# Reading mutations in a minibinder against LpqH

The target is the lipoprotein LpqH from Mycobacteriaceae.

Target sequence: MKVIVDGKARQIQNTVECVTAANMVFANLGSHQDAIAVTLSAGDNPMLQDLTLGTVDGLPLTYNDSNTGPKPTVTKTGPTYKIVGSATSPDPAGTGTVSKPFDVEFTCPPKH

Starting binder sequence: SEEGRLRVYVRIFLRIAKDEGLPLPEELASLTAADVQRMTLEELKEKYAELEEAYGPDFKRAEDALNN

Computed backbone of the complex, before any changes:
Amino acid sequence: MKVIVDGKARQIQNTVECVTAANMVFANLGSHQDAIAVTLSAGDNPMLQDLTLGTVDGLPLTYNDSNTGPKPTVTKTGPTYKIVGSATSPDPAGTGTVSKPFDVEFTCPPKH
Amino acid sequence: SEEGRLRVYVRIFLRIAKDEGLPLPEELASLTAADVQRMTLEELKEKYAELEEAYGPDFKRAEDALNN
């Protein structure tokens, strides 16, 4: 598992939970307040629908359908997903938004 | 882990209810993915039970689909 935000690697627990439901893949990376939530469309050509990076340097960074700009790139190789894009947070010092690049890679464990 | 799976299931049921227009109590409807990620195991169990009640007869069918 690799999590890089704004060029800095994050240290999170190396645990991955993945569930496929309603033609979506729901992934949970790490645990508790450091955990990352990911929602992807199912299939061999997934697209990122939602991402919650949690709080990074005091900023609650997210991606969802409300985000403007380029869509994140998702690459699936077997059970491994690599997601590259930008997440946003409201700017606490101003009236705009803050955008930070991210690179997230994880492998879904085999089904039971 | 039980906690990890339950956390994902709570997220799934919240998302499905939103997508399909199932009415939820405001307390449930306002929960975000970030809120769920901060929950303890006991809070997750509580929210799962509340979701089961809100889904009613359809809950078991939806839950069985997740387990397959």

All structures and binding changes described here are computational predictions, unconfirmed by measurement.

## 1. R11Y and D19L

The design carrying R11Y and D19L is predicted to underperform the starting binder. In helix 1, binder R11 hydrogen-bonds to target T39 and the backbone of A27 and V38, and rests against A37, while binder D19 only grazes target M24. The variant cannot be placed reliably on the target, and the effects of the two mutations cannot be separated.

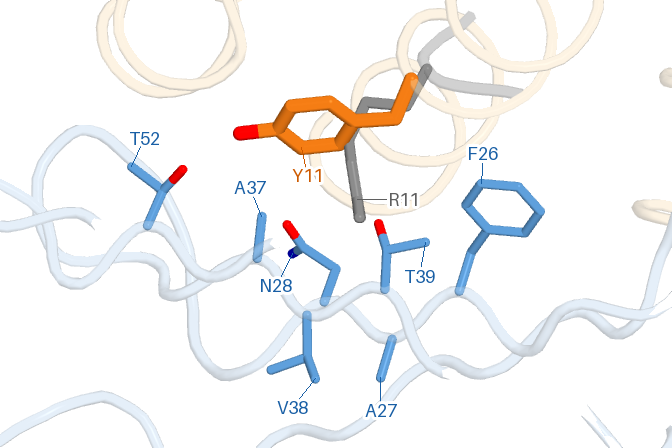
R11Y near target A27, V38 and T39, with the old side chain gray, the new one orange and target residues blue. Dashes in these pictures mark polar contacts in a single prediction; the text follows the consensus of the predictions, so the two can differ.

## 2. R11V

Predicted engagement of the target wanes with R11V. No dependable pose emerges, but valine's short, nonpolar side chain cannot supply arginine's hydrogen bonds, which plausibly explains the loss.

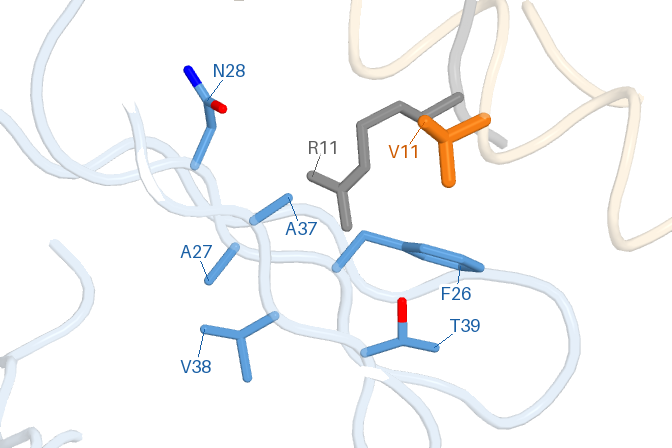
R11V beside target A27, A37, V38 and T39.

## 3. I16W

When I16W is introduced, modelled binding weakens. Binder I16, in helix 1, lies against A22 in a target loop. Tryptophan may be too bulky here, although its position is too uncertain to establish a clash.

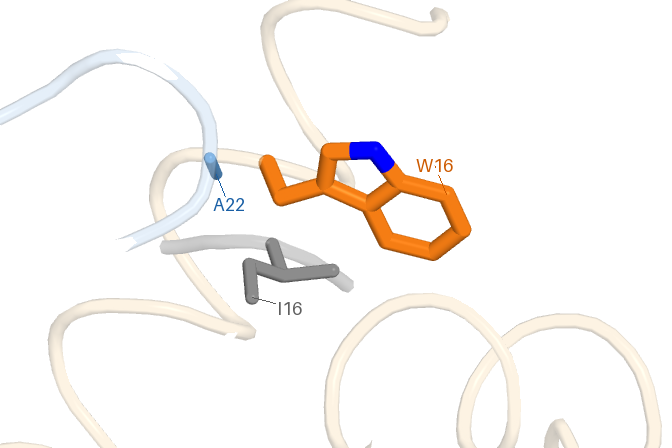
I16W next to target A22.

## 4. R15I and Q37Y

With R15I and Q37Y, the binder is expected to underperform the current lead. Binder R15 lies on target M24 and F26, hydrogen-bonds to Q49 and forms a salt bridge with D50. In helix 3, binder Q37 hydrogen-bonds to target N28 and touches A37. The new arrangement is uncertain, and either mutation could cost polar interactions.

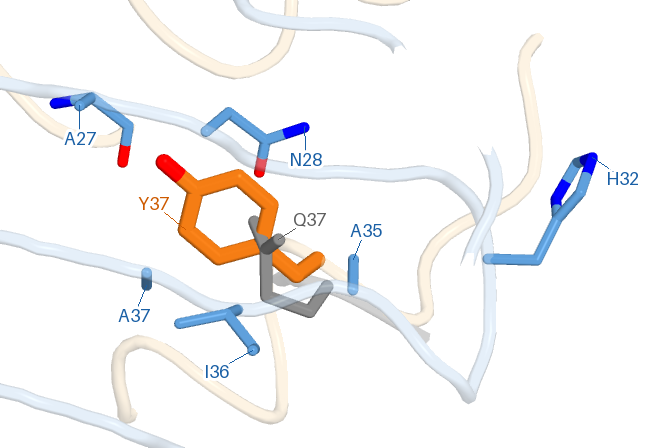
Q37Y near target N28, A35 and A37, with the variant overlaid on the earlier design's pose.

## 5. R11Y

Computed engagement declines with R11Y alone, so this mutation is unfavorable even without D19L. Again there is no reliable pose. Tyrosine is large and has a hydroxyl, but it probably cannot replace the spread of hydrogen-bond donors that arginine offers the target backbone.

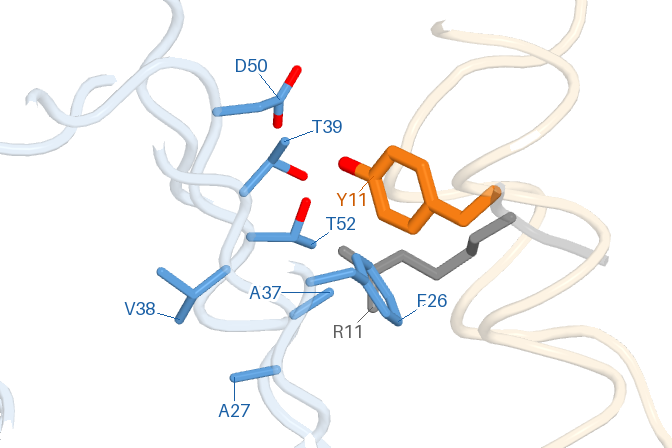
R11Y among target F26, A27, V38 and T39.

## 6. R7K

Introducing R7K greatly improves predicted binding. In helix 1, binder R7 only brushes target N28 and H32, whereas K7 settles against N28 and hydrogen-bonds to the H32 backbone. Binder E3 also gains a bond to that backbone, and binder V8 reaches target A27.

Lysine keeps the positive charge with a smaller tip, which may fit better beside this loop. The gain comes despite losing the salt bridge from binder R15 to target D50. This design becomes the current lead.

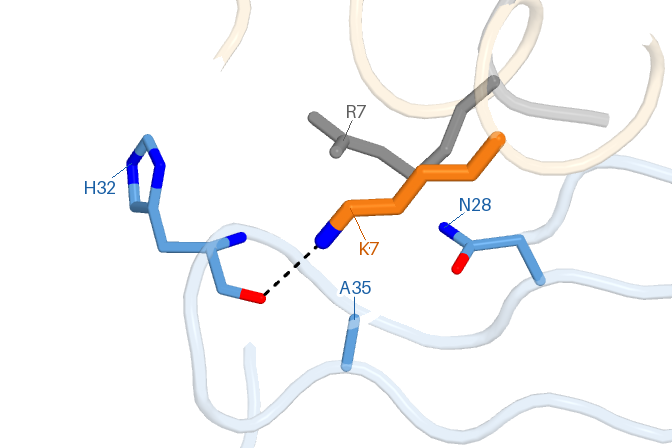
R7K beside target N28, H32 and A35.

## 7. V8I and R15M

The design with V8I and R15M falls far below the current lead in predicted binding. Binder I8 keeps valine's contacts with target V19, F26, A27 and N28, and adds E17. Binder M15 still touches target F26 but loses M24 and the hydrogen bond to Q49, while binder K7 loses its packing against target N28. Crowding at position 8 or the missing polar tip at 15 could be responsible.

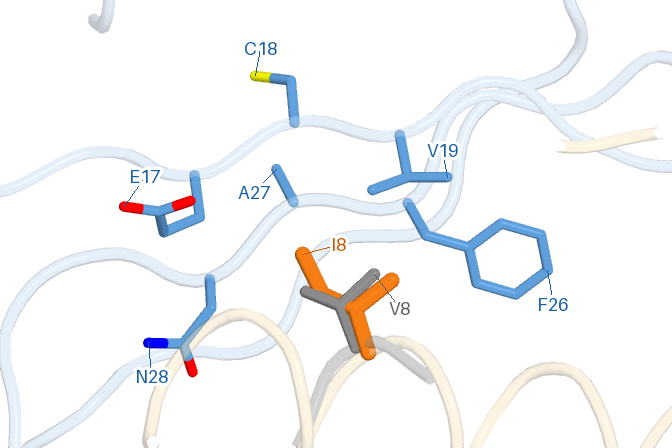
V8I among target E17, V19, F26 and N28.

## 8. L66A

Modelled engagement wanes with L66A. Binder L66, in helix 5, only skims target V19, A21 and K111, and A66 rests on target T20 instead. These light contacts do not readily explain the decline.

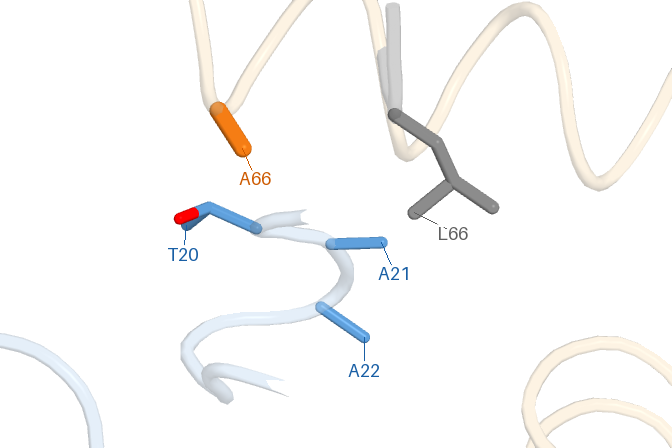
L66A near target T20, A21 and A22, with the old binder overlaid on the new pose.

## 9. I16V and A33P

When I16V and A33P are introduced together, predicted binding improves. Binder position 16 grazes target A22 both before and after. In helix 3, binder A33 scarcely reaches target D50 and T52, whereas P33 packs against D50. Proline's ring may add contact surface and stiffen the backbone, but neither mutation is tested alone. Both join K7 in the current lead.

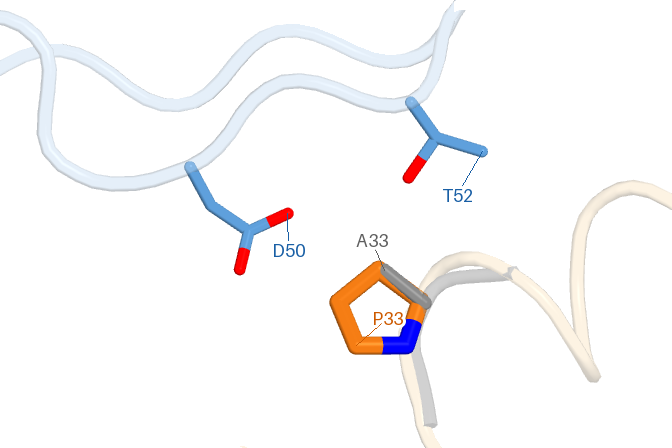
A33P beside target D50 and T52.

## 10. L66A

On this new background, the L66A design is predicted to underperform the current lead by a wide margin. The binder again trades faint contact with target V19 and A21 for packing on T20. Leucine may help position helix 5 in this sequence, though the contacts leave the size of the loss unexplained.

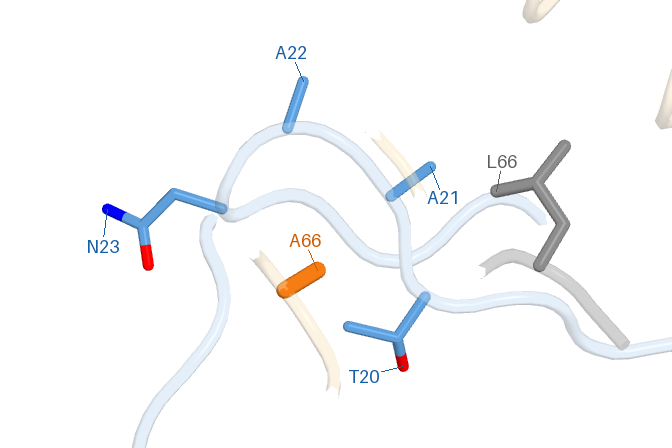
L66A near target T20, A21 and N23, with the old binder superimposed on the new pose.

## 11. I12V and R15G

Computed engagement drops sharply with I12V and R15G. Binder I12 covers target V19, A21 and F26, and the shorter valine loses A21. Binder G15 retains none of arginine's contacts with target M24, F26 and Q49, and binder R11 loses its bond to target T39. Thinner hydrophobic coverage and glycine's tendency to destabilize helices may both contribute.

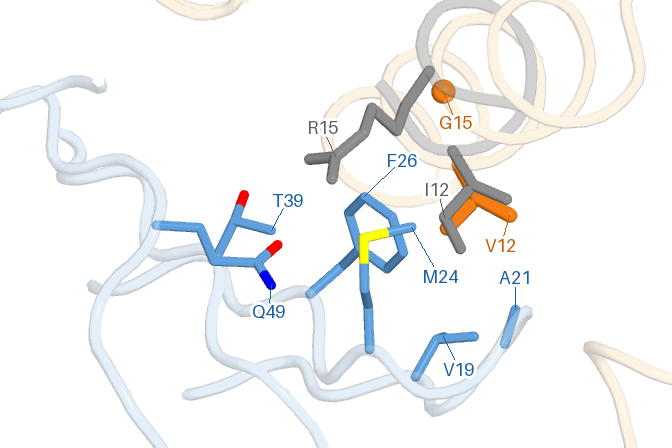
I12V and R15G facing target V19, A21, M24, F26 and Q49.

## 12. A65D

Introducing A65D greatly weakens predicted binding. Neither side chain at this helix 5 position touches the target consistently, so the contacts offer no explanation. Aspartate is charged and suits helices less well than alanine, so it might disturb the binder's own fold.

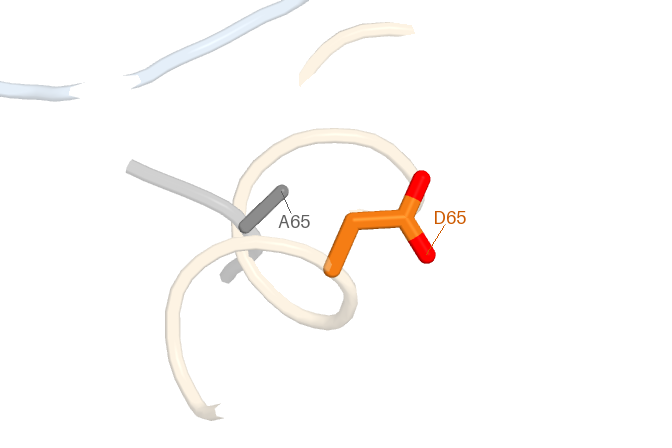
A65D with the old binder overlaid on the new pose and no target residue close enough to draw.

## 13. K7R and V8L

The binder carrying K7R and V8L is expected to bind far less well than the current lead. Binder R7 merely brushes target N28, H32 and Q33, giving up lysine's backbone hydrogen bond. Binder L8 gains target E17 but loses V19 and A27.

The changes spread: binder E3, Y9 and Q37 lose interactions with target H32, V19 and N28, respectively. New bonds from binder G4 and R11 to target N28, and packing of binder Q37 on target A35, apparently fail to compensate.

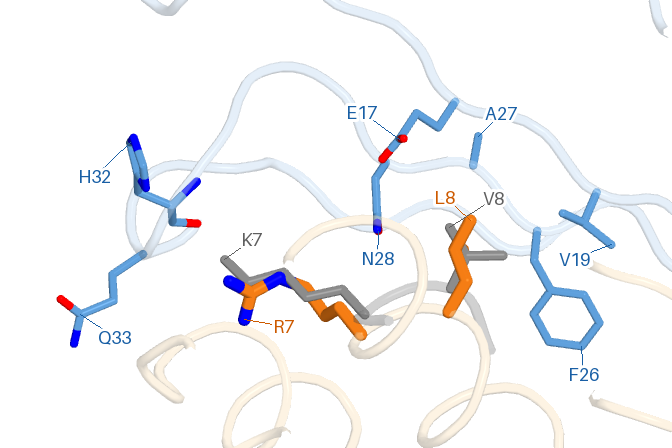
V8L and K7R near target V19, F26, N28 and H32.

## 14. A34I

Predicted engagement falls with A34I. In helix 3, binder A34 lightly touches target T52, while I34 reaches target T62. Binder R11 gains contact with target F26, but binder P33 loses target D50. The larger side chain may shift helix 3, showing how a new contact can come at a neighbor's expense.

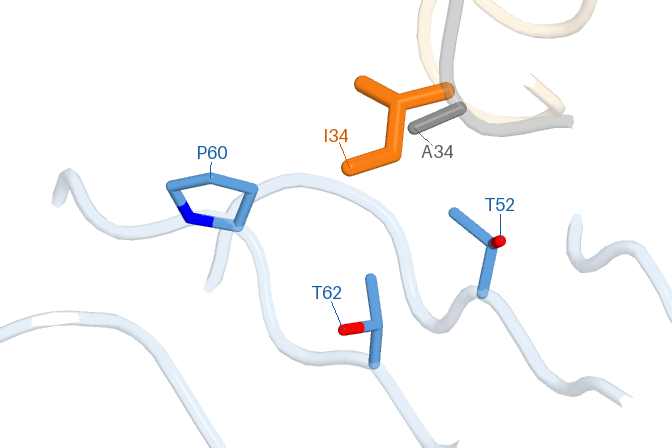
A34I near target T52, P60 and T62.

## 15. A62I

When A62I is introduced, modelled binding improves. Neither residue at this helix 5 position makes lasting contact with the target, so the interface does not explain the gain. Better packing within the binder is one possibility. The current lead now carries I62 alongside K7, V16 and P33.

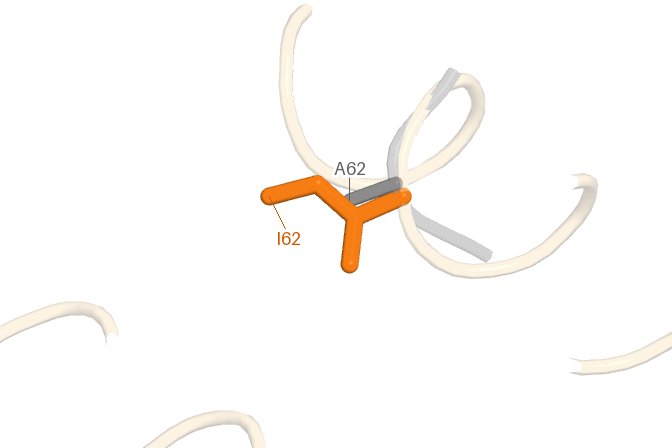
A62I, with no target residue near enough to draw.

## 16. K7R

The design carrying K7R alone is predicted to trail the current lead by a large margin. Binder R7 keeps the bond to the target H32 backbone but no longer lies against N28. Binder E3 and Q37 lose hydrogen bonds to the target H32 backbone and N28, respectively, and binder V8 loses target F26. Together with design 6, this suggests that shape matters here beyond charge.

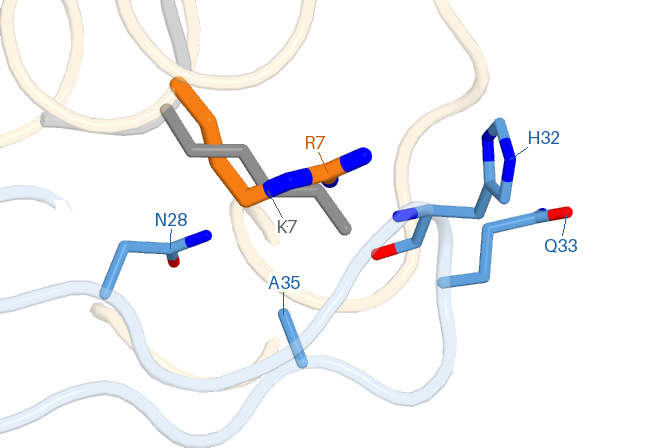
K7R beside target N28, H32 and Q33.

## 17. Y55L and L66A

With Y55L and L66A, computed engagement remains essentially unchanged. Binder position 55, in helix 4, has no stable target contact in either form. Binder A66 skims target V19 and A21 as leucine does, along with T20, and binder V8 gains target E17.

The cost of L66A therefore seems to depend on context. Y55L or the inherited I62 might offset it, but no design separates them. Neither new mutation is carried forward.

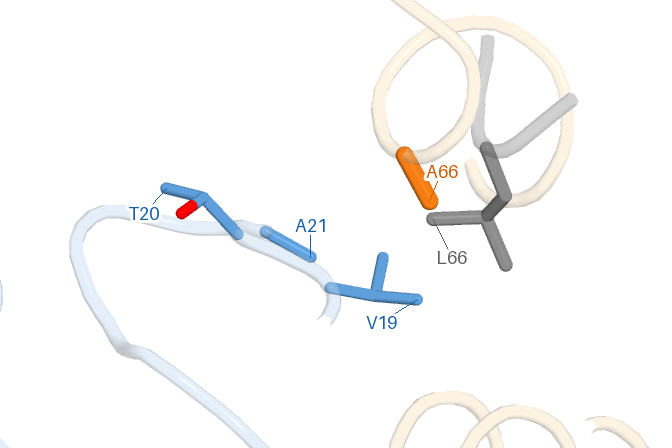
L66A near target V19, T20 and A21.

## 18. R11F

Introducing R11F severely weakens predicted binding. The variant has no trustworthy pose, and phenylalanine's ring cannot reproduce arginine's hydrogen bonds to target A27, V38 and T39. As with valine and tyrosine, the likely problem is the loss of a long, flexible donor.

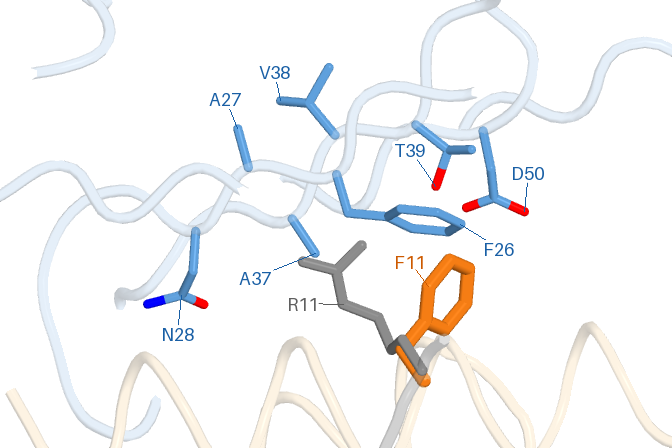
R11F among target F26, A27, V38 and T39.

## What the predictions favor

The best design overall is design 15, which carries R7K, I16V, A33P and A62I. It is predicted to bind far better than the start, with a confidently modelled interface.

Final binder sequence: SEEGRLKVYVRIFLRVAKDEGLPLPEELASLTPADVQRMTLEELKEKYAELEEAYGPDFKRIEDALNN

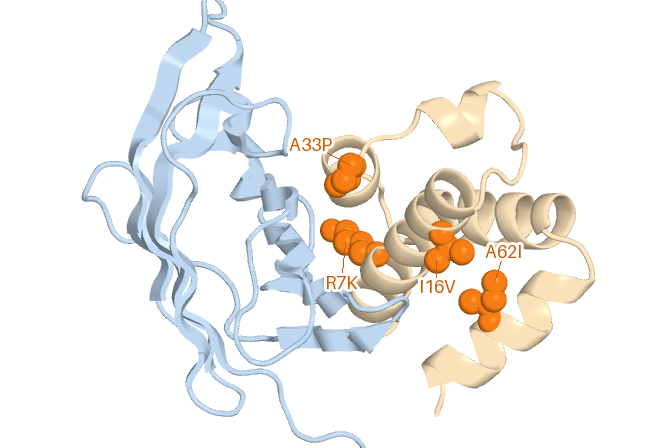
The final complex, with the target pale blue, the binder pale orange and side chains that differ from the start as orange spheres.

Binder helix 1 carries most of the interface. The predictions favor arginine at 11, bonding to target T39 and the strand backbone at A27 and V38. They favor lysine at 7, which lies against target N28 and joins binder E3 in bonding to the target's H32 loop.

Binder V8 and I12 cover the hydrophobic patch around target V19 and F26, while binder R15 lays its long chain across target M24 and F26 and bonds to Q49. Keeping these residues is favored, although they are changed only in paired mutations.

In helix 3, binder P33 meets target D50 and the polar Q37 bonds to target N28, again with evidence from paired mutations. Small alanine is preferred to isoleucine at binder position 34, and the reverse holds at 62, away from the interface.

The predictions argue against aromatic residues or valine at binder position 11, arginine at 7, tryptophan at 16 and aspartate at 65. Leucine remains the safer choice at 66, where alanine is tolerated in only one of the backgrounds tried.